# Reading a nanobody's interface with a response regulator

The target is a bacterial response regulator, and the surface this nanobody covers is a helix near the start of the chain, together with neighbouring strand ends and a loop near the other end. It mixes greasy side chains with polar and charged ones.

Target: MKKILVVEDDPVNQMILMDFLAANGYQTIAAASGPEGIEQFDKTGPDLCLVDVQLPRKNGFELVREIKSRGTSTPVLLMSAVYTDQDQSTRTVQLGTLADGYLTKPFDLVYLLAQVRQLLGEASG

Starting nanobody: QVQLQESGGGLVQAGGSLRLSCAASGSFDDLNVVGWYRQAPGKQRELVAHSYGDRLRNYADSVKGRFTISRDNAKNTVYLQMNSLKPEDTAVYYCNARRYESIFNSDEYWGQGTQVTVSS

The predicted pose of the binder on its target:
């Protein structure tokens, strides 16, 4: 059973994401912050990370960088809002060089599942 | 656009039971997260129970095994069955609901509250 680490600070959004992925055959691991995310990554060795860029006080870009610094091939799928200013352009370039995929908020859970399956190399069944 | 109206509160002896109801005006089927919160005098509002869809239920540790959240889509109503009530359950109970059109796109609604008083 593939393991998915979900890093999301809103507890209702986290519950919905985790419940949906669990119902579709994945083991789910929760983290509500960047530091908890890296702790759970190191502890559990997930097969995919689903990371919210908009985490309070610490952005998800830093978490992606820390995960990738472990020399891992573990796919990272980012959840991000569209930004329209200079700060978004800089973050988007950094994000695009590190993350394995993007979900632009808001998105459908069916689309999330398709992206997860693609990144895990799972055929549509 | 959605209004939530709670009922079923009141005075009850310790060990007794109450069922709170929360009626929703408007479309109920797309309220896919429903829950109950409570606030005792001088305390912060705290989660009691919430549910997502027809299967996922989550409860505060202090009420597990005693309280049950449920919904009746035909009546546009959410219930909180409260059994084995204790004086520390005394609080104003608030109904809460969220409408998710997609993940990260939701509206949130609150009821006005109903008083529950558990006498020893």
């Amino acid at each position: 059973m593939k393991k998915i680490l979900v890093v999301e600070d809103d507890p209702v959004n986290q519950m919905i994401l985790m419940d949906f992925l669990a119902a579709n055959g994945y083991q789910t691991i929760a983290a509500a912050s960047g530091p908890e995310g890296i702790e759970q990554f190191d502890k559990t060795g997930p097969d995919l990370c689903l990371v919210d860029v908009q985490l309070p006080r610490k952005n998800g870009f830093e978490l992606v960088r820390e995960i990738k610094s472990r020399g891992t091939s573990t796919p990272v799928l980012l959840m991000s809002a569209v930004y329209t200013d200079q700060d978004q352009s800089t973050r988007t370039v950094q994000l695009g060089t590190l993350a394995d995929g993007y979900l632009t908020k808001p998105f459908d859970l069916v689309y999330l599942l398709a992206q997860v399956r693609q990144l895990l190399g799972e055929a549509s069944g | 656009q959605v209004q939530l109206q709670e009922s079923g509160g009141g005075l009850v002896q310790a060990g007794g039971s109450l069922r709170l109801s929360c009626a929703a005006s408007g479309s109920f089927d797309d309220l896919n997260v429903v829950g109950w919160y409570r606030q005792a005098p001088g305390k912060q509002r705290e989660l009691v129970a919430h549910s997502y869809g027809d299967r996922l239920r989550n409860y505060a540790d202090s009420v597990k095994g005693r309280f049950t959240i449920s919904r009746d889509n035909a009546k546009n109503t959410v219930y909180l069955q409260m059994n084995s009530l204790k004086p520390e359950d005394t609080a104003v109970y608030y109904c809460n609901a969220r409408r998710y059109e997609s993940i990260f796109n939701s509206d949130e609604y609150w009821g006005q509250g109903t008083q529950v008083t558990v006498s020893s």

Structures and changes in binding all come from computation, with none measured. Numbering runs sequentially along each chain, not by an antibody scheme. Mutations are always in the nanobody, and each step is built on and compared with the running best.

## Step 1: Tyr100Asn

Q: In the nanobody's CDR3 loop, Tyr100 rests against the target's Val12 and Ile16 and hydrogen-bonds to its Asn13. What does Tyr100Asn do?

A: It is predicted to be damaging, and the complex can no longer be modelled reliably. Asparagine can hydrogen-bond, but probably lacks the ring's reach and greasy surface.

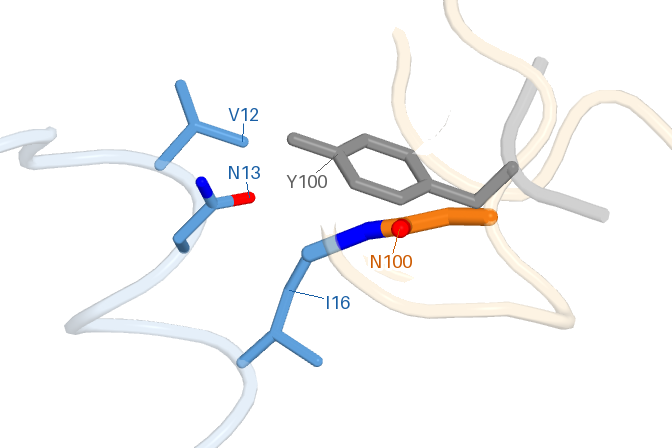
Tyr100Asn beside Val12, Asn13 and Ile16, with the old side chain gray, the new one orange and target residues blue. Here and below, any dashes link polar atoms that lie close in one sampled model; a bond that most other predictions lack is treated as absent in the text.

## Step 2: Gly53Ser/Tyr100Pro/Phe104Gly

Q: CDR2's Gly53 has no steady contact, Tyr100 lies on the target helix, and CDR3's Phe104 nestles among the target's Glu8, Asn13, Met79, Lys105 and Phe107. How does Gly53Ser/Tyr100Pro/Phe104Gly fare?

A: The prediction is damaging, with no trustworthy placement of the nanobody. Removing both rings is a plausible cause, though the mutations cannot be separated.

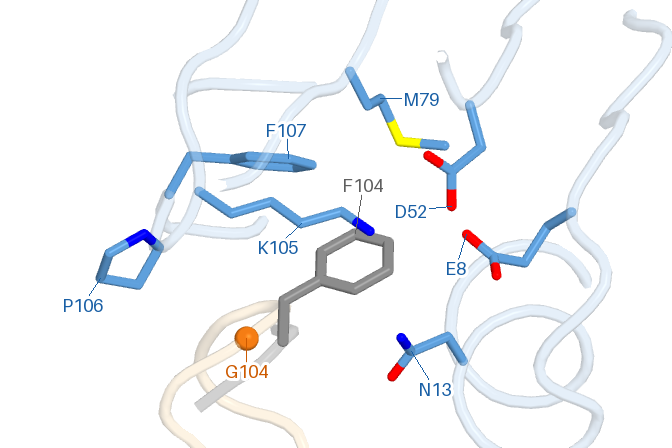
Phe104Gly with target Glu8, Asn13, Met79, Lys105 and Phe107.

## Step 3: Ile103Met

Q: CDR3's Ile103 touches the target's Asn13, Ile16, Leu17, Phe107 and Leu109, and its backbone hydrogen-bonds to that of Phe107. What comes of Ile103Met?

A: This mutation is predicted to be strongly advantageous and joins the running best. Methionine keeps the same partners and backbone bond, while the nanobody's Val33 gains contact with target Met15. That hardly explains so large a gain; perhaps a flexible, unbranched chain fits this greasy patch more comfortably.

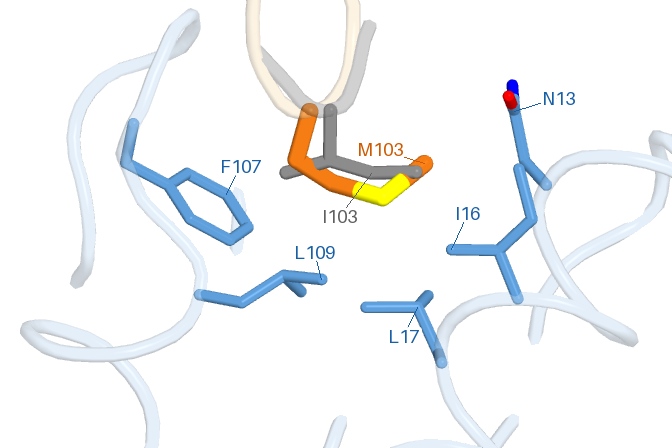
Ile103Met among target Asn13, Ile16, Leu17, Phe107 and Leu109.

## Step 4: Gly53Asn/Ser102Arg/Ser106Tyr

Q: The nanobody's Gly53 and Ser106 make no lasting contact, and Ser102 in CDR3 only brushes the target's Pro106, Phe107 and Asp108. What about Gly53Asn/Ser102Arg/Ser106Tyr?

A: Predicted to be advantageous, all three are carried forward. Arg102 lies against those same target residues and hydrogen-bonds to the Pro106 backbone. Tyr106 grazes target Asp10 and Asn13, while Asn53 stays unengaged. Arginine's reach is an appealing explanation, but it is not tested alone.

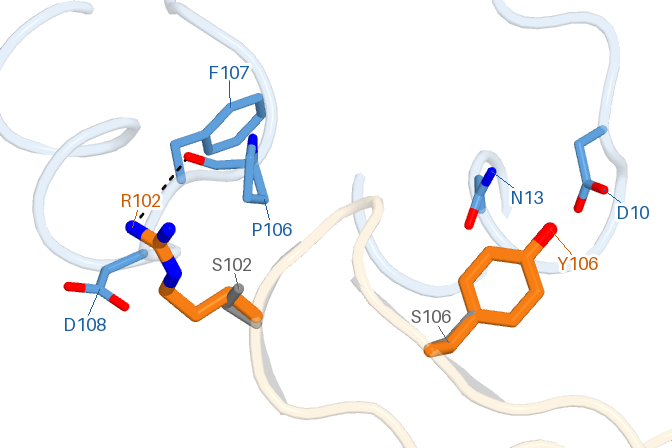
Ser102Arg and Ser106Tyr near target Asp10, Asn13, Pro106, Phe107 and Asp108.

## Step 5: Tyr100Arg/Phe104Tyr

Q: The nanobody's Tyr100 meets target Val12, Asn13 and Ile16, while Phe104 sits by target Glu8 and Met79. How does Tyr100Arg/Phe104Tyr turn out?

A: The pair is predicted to be severely damaging. Tyr104 adds a hydrogen bond to target Glu8, and the nanobody's Arg102 trades packing on target Asp108 for a salt bridge. Arg100, however, keeps only Ile16, and its lost contacts may outweigh those gains.

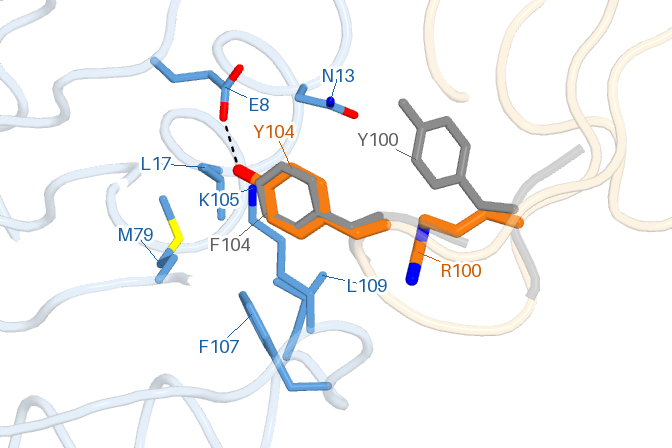
Tyr100Arg and Phe104Tyr with target Glu8, Asn13, Met79, Lys105 and Phe107.

## Step 6: Val33Ala/Phe104Tyr

Q: CDR1's Val33 leans on target Val12, and Phe104 remains beside target Glu8. What does Val33Ala/Phe104Tyr bring?

A: An advantageous change is predicted, and both mutations enter the running best. Ala33 only skims Val12, and the nanobody's Tyr52 loses contact with target Asp19. Tyr104 keeps the ring's packing and again bonds to Glu8, whose carboxylate suits a hydroxyl. That may drive the gain, although Ala33 could contribute. It also points to Arg100 as the likely trouble in step 5.

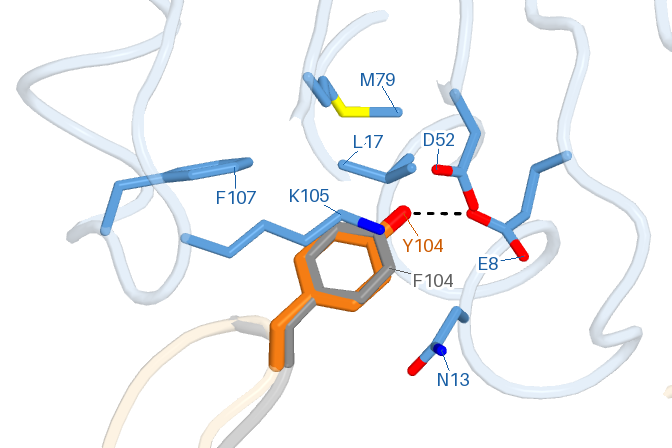
Phe104Tyr among target Glu8, Asn13, Met79, Lys105 and Phe107.

## Step 7: His50Tyr/Ser51Leu/Met103Gly

Q: In CDR2, His50 contacts target Val12 and Ser51 grazes target Met15; Met103 fills the patch around target Leu17 and Phe107. What follows from His50Tyr/Ser51Leu/Met103Gly?

A: Heavily damaging is the prediction. Tyr50 retains Val12 and Leu51 has no steady partner, while Gly103 scarcely reaches target Phe107 and Asp108. Its neighbours rearrange: Tyr104 takes over the Phe107 backbone bond and touches Leu17 but stops packing against Glu8, and Arg102 loses packing on Pro106 and Phe107. Losing methionine's bulk probably unsettles the loop.

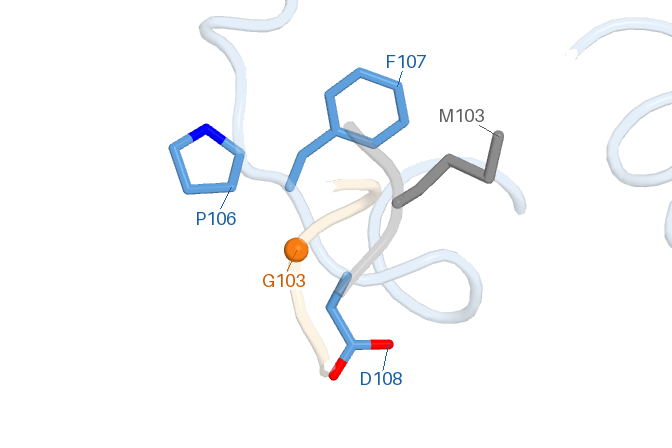
Met103Gly near target Pro106, Phe107 and Asp108, with the old binder laid onto the new pose.

## Step 8: Arg98Pro

Q: CDR3's Arg98 forms a salt bridge with target Asp10 and presses against target Val12. What happens with Arg98Pro?

A: It is predicted to be very damaging, leaving no dependable model of the complex. Proline cannot supply the charge and may also distort the base of the loop.

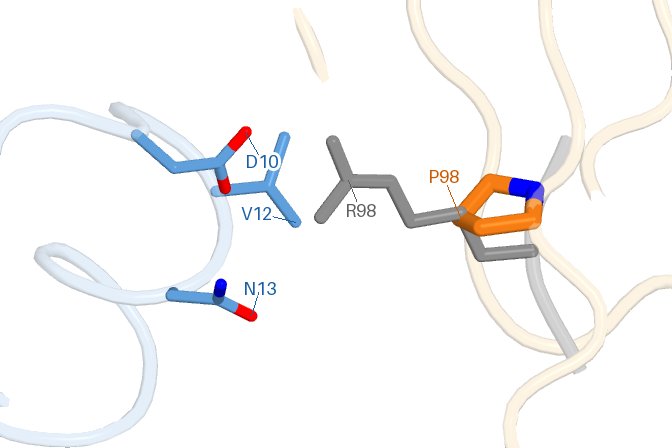
Arg98Pro near target Asp10, Val12 and Asn13, with the variant laid onto the earlier design's pose.

## Step 9: Arg98Ser

Q: How does Arg98Ser, a small polar replacement, fare opposite the same target residues, Asp10 and Val12?

A: This too is predicted to be severely damaging. Ser98 makes no steady contact. Since serine lacks proline's backbone constraint, the shared problem is probably the loss of arginine's charge and length.

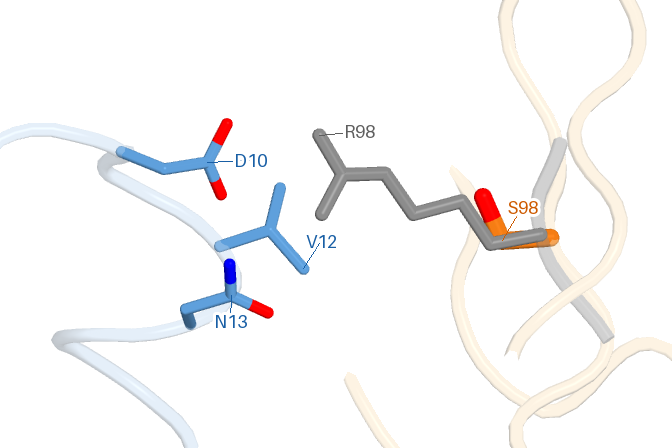
Arg98Ser beside target Asp10, Val12 and Asn13.

## Step 10: Leu56Asp/Asn58Gln/Tyr104Glu

Q: CDR2's Leu56 touches target Met15 and Asp19, Asn58 also touches Met15, and Tyr104 bonds to target Glu8. What is the effect of Leu56Asp/Asn58Gln/Tyr104Glu?

A: The combination is predicted to be highly damaging, and its binding position is uncertain. Asp56 and Glu104 would each face an acidic target residue, so repulsion is plausible, as is the cost of losing a ring.

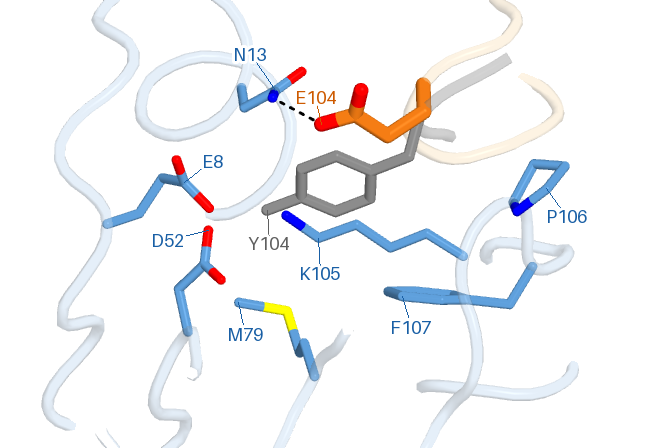
Tyr104Glu with target Glu8, Asp52, Met79, Lys105 and Phe107.

## Step 11: Leu56Ser/Glu101Arg

Q: The nanobody's Leu56 spans target Met15 and Asp19, whereas CDR3's Glu101 has no regular partner. Where does Leu56Ser/Glu101Arg lead?

A: It is predicted to be tolerated, with essentially no change, so the running best stands. Ser56 gives up Met15 but hydrogen-bonds to Asp19, while the nanobody's Arg55 loses its salt bridge to that aspartate. Arg101 remains unengaged. The gains and losses may simply cancel.

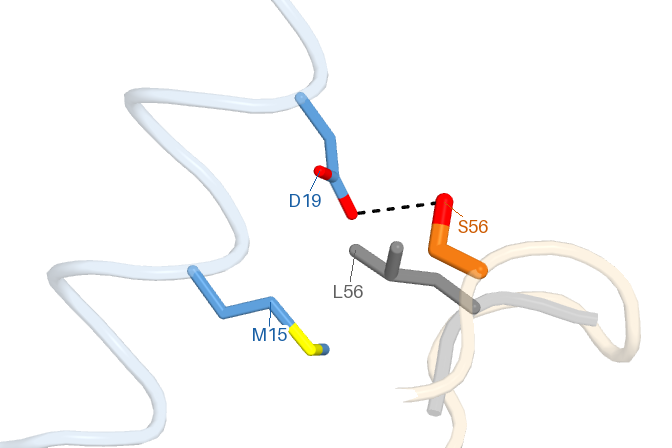
Leu56Ser beside target Met15 and Asp19.

## Step 12: Tyr52Phe/Arg55Asn/Tyr100His

Q: CDR2's Tyr52 rests on target Ile16, Arg55 pairs with target Asp19, and Tyr100 contacts target Val12, Asn13 and Ile16. What does Tyr52Phe/Arg55Asn/Tyr100His do?

A: A strongly damaging result is predicted. Phe52 keeps Ile16, but Asn55 loses the salt bridge and His100 retains only Ile16. The nanobody's Arg98 picks up a hydrogen bond to Asn13, apparently too little compensation. Either loss could be responsible.

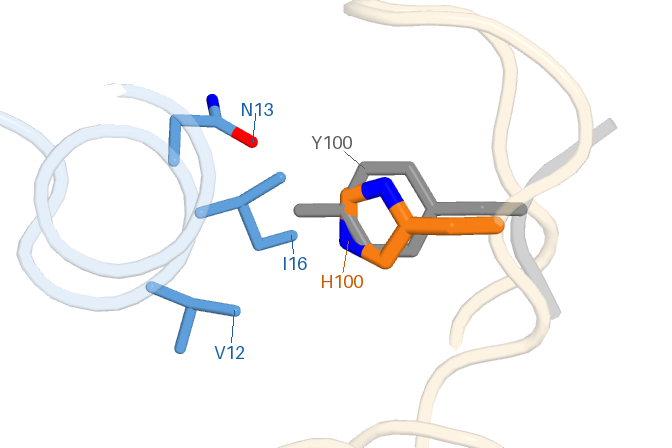
Tyr100His beside target Val12, Asn13 and Ile16.

## Step 13: Ser51Met/Tyr52Ile

Q: The nanobody's Ser51 lightly touches target Met15, and Tyr52 sits against target Ile16. How about Ser51Met/Tyr52Ile?

A: The pair is predicted to be tolerated but neutral, and is not kept. Met51 finds no steady contact, while Ile52 reaches target Val12, Met15 and Ile16. This greasy stretch of helix seems to accept a branched side chain in place of a ring.

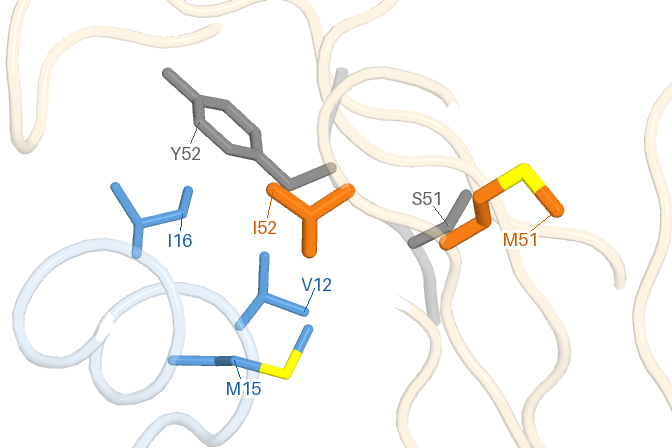
Ser51Met and Tyr52Ile near target Val12, Met15 and Ile16.

## Step 14: Tyr100Ser

Q: The nanobody's Tyr100 offers its ring to target Val12 and Ile16 and a hydrogen bond to target Asn13. What results from Tyr100Ser?

A: The mutation is predicted to be very damaging. Ser100 has no lasting contact, although the nanobody's Arg98 again bonds to Asn13. No replacement tried here is seen to reproduce tyrosine's combined packing and hydrogen bonding, which likely explains the pattern.

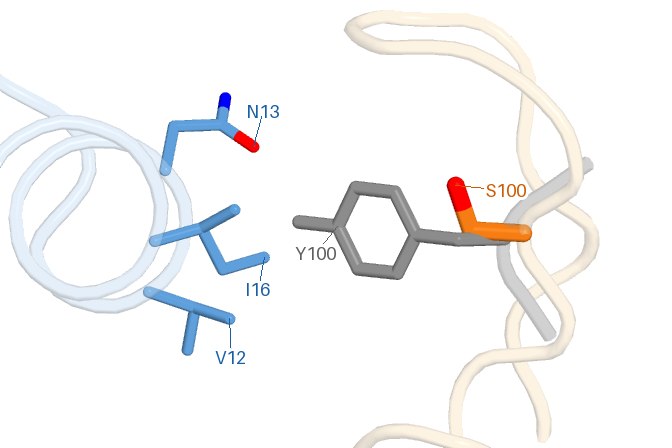
Tyr100Ser beside target Val12, Asn13 and Ile16.

## Step 15: Asn58Lys/Tyr104His

Q: The nanobody's Asn58 touches target Met15, and Tyr104 bonds to target Glu8 while packing among its neighbours. How does Asn58Lys/Tyr104His compare?

A: It is predicted to be damaging. Lys58 keeps Met15, and His104 still bonds to Glu8 but no longer packs against it or target Asn13. The smaller ring may fill the site less well, though lysine could share the blame.

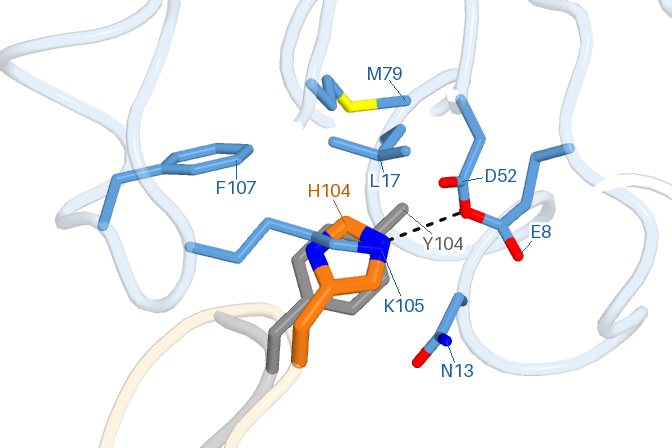
Tyr104His among target Glu8, Asn13, Met79, Lys105 and Phe107.

## What this target wants

The best design is the one from step 6, carrying Val33Ala/Gly53Asn/Ser102Arg/Ile103Met/Phe104Tyr/Ser106Tyr. Its interface is modelled with confidence, and it is predicted to bind far better than the start.

Final nanobody: QVQLQESGGGLVQAGGSLRLSCAASGSFDDLNAVGWYRQAPGKQRELVAHSYNDRLRNYADSVKGRFTISRDNAKNTVYLQMNSLKPEDTAVYYCNARRYERMYNYDEYWGQGTQVTVSS

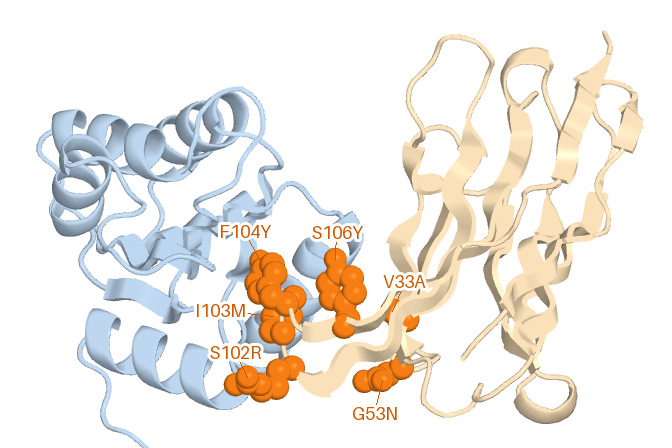
The final complex, with the target pale blue, the binder pale orange and side chains that differ from the start as orange spheres.

The predictions favor an interface carried by the nanobody's CDR3. They favor arginine at 98 opposite target Asp10, tyrosine at 100 across target Val12, Asn13 and Ile16, and methionine at 103 in the greasy patch around target Leu17, Phe107 and Leu109. With less certainty, since these arrive alongside other mutations, they favor a large ring that can bond to target Glu8 at 104 and arginine at 102 along the target's Pro106 loop.

CDR2 appears more forgiving, accepting isoleucine at 52 or serine at 56, provided perhaps that target Asp19 keeps a polar partner. The predictions argue against replacing the nanobody's Arg98 or Tyr100, shrinking its residues 103 or 104, and placing acidic side chains opposite the target's Glu8 or Asp19.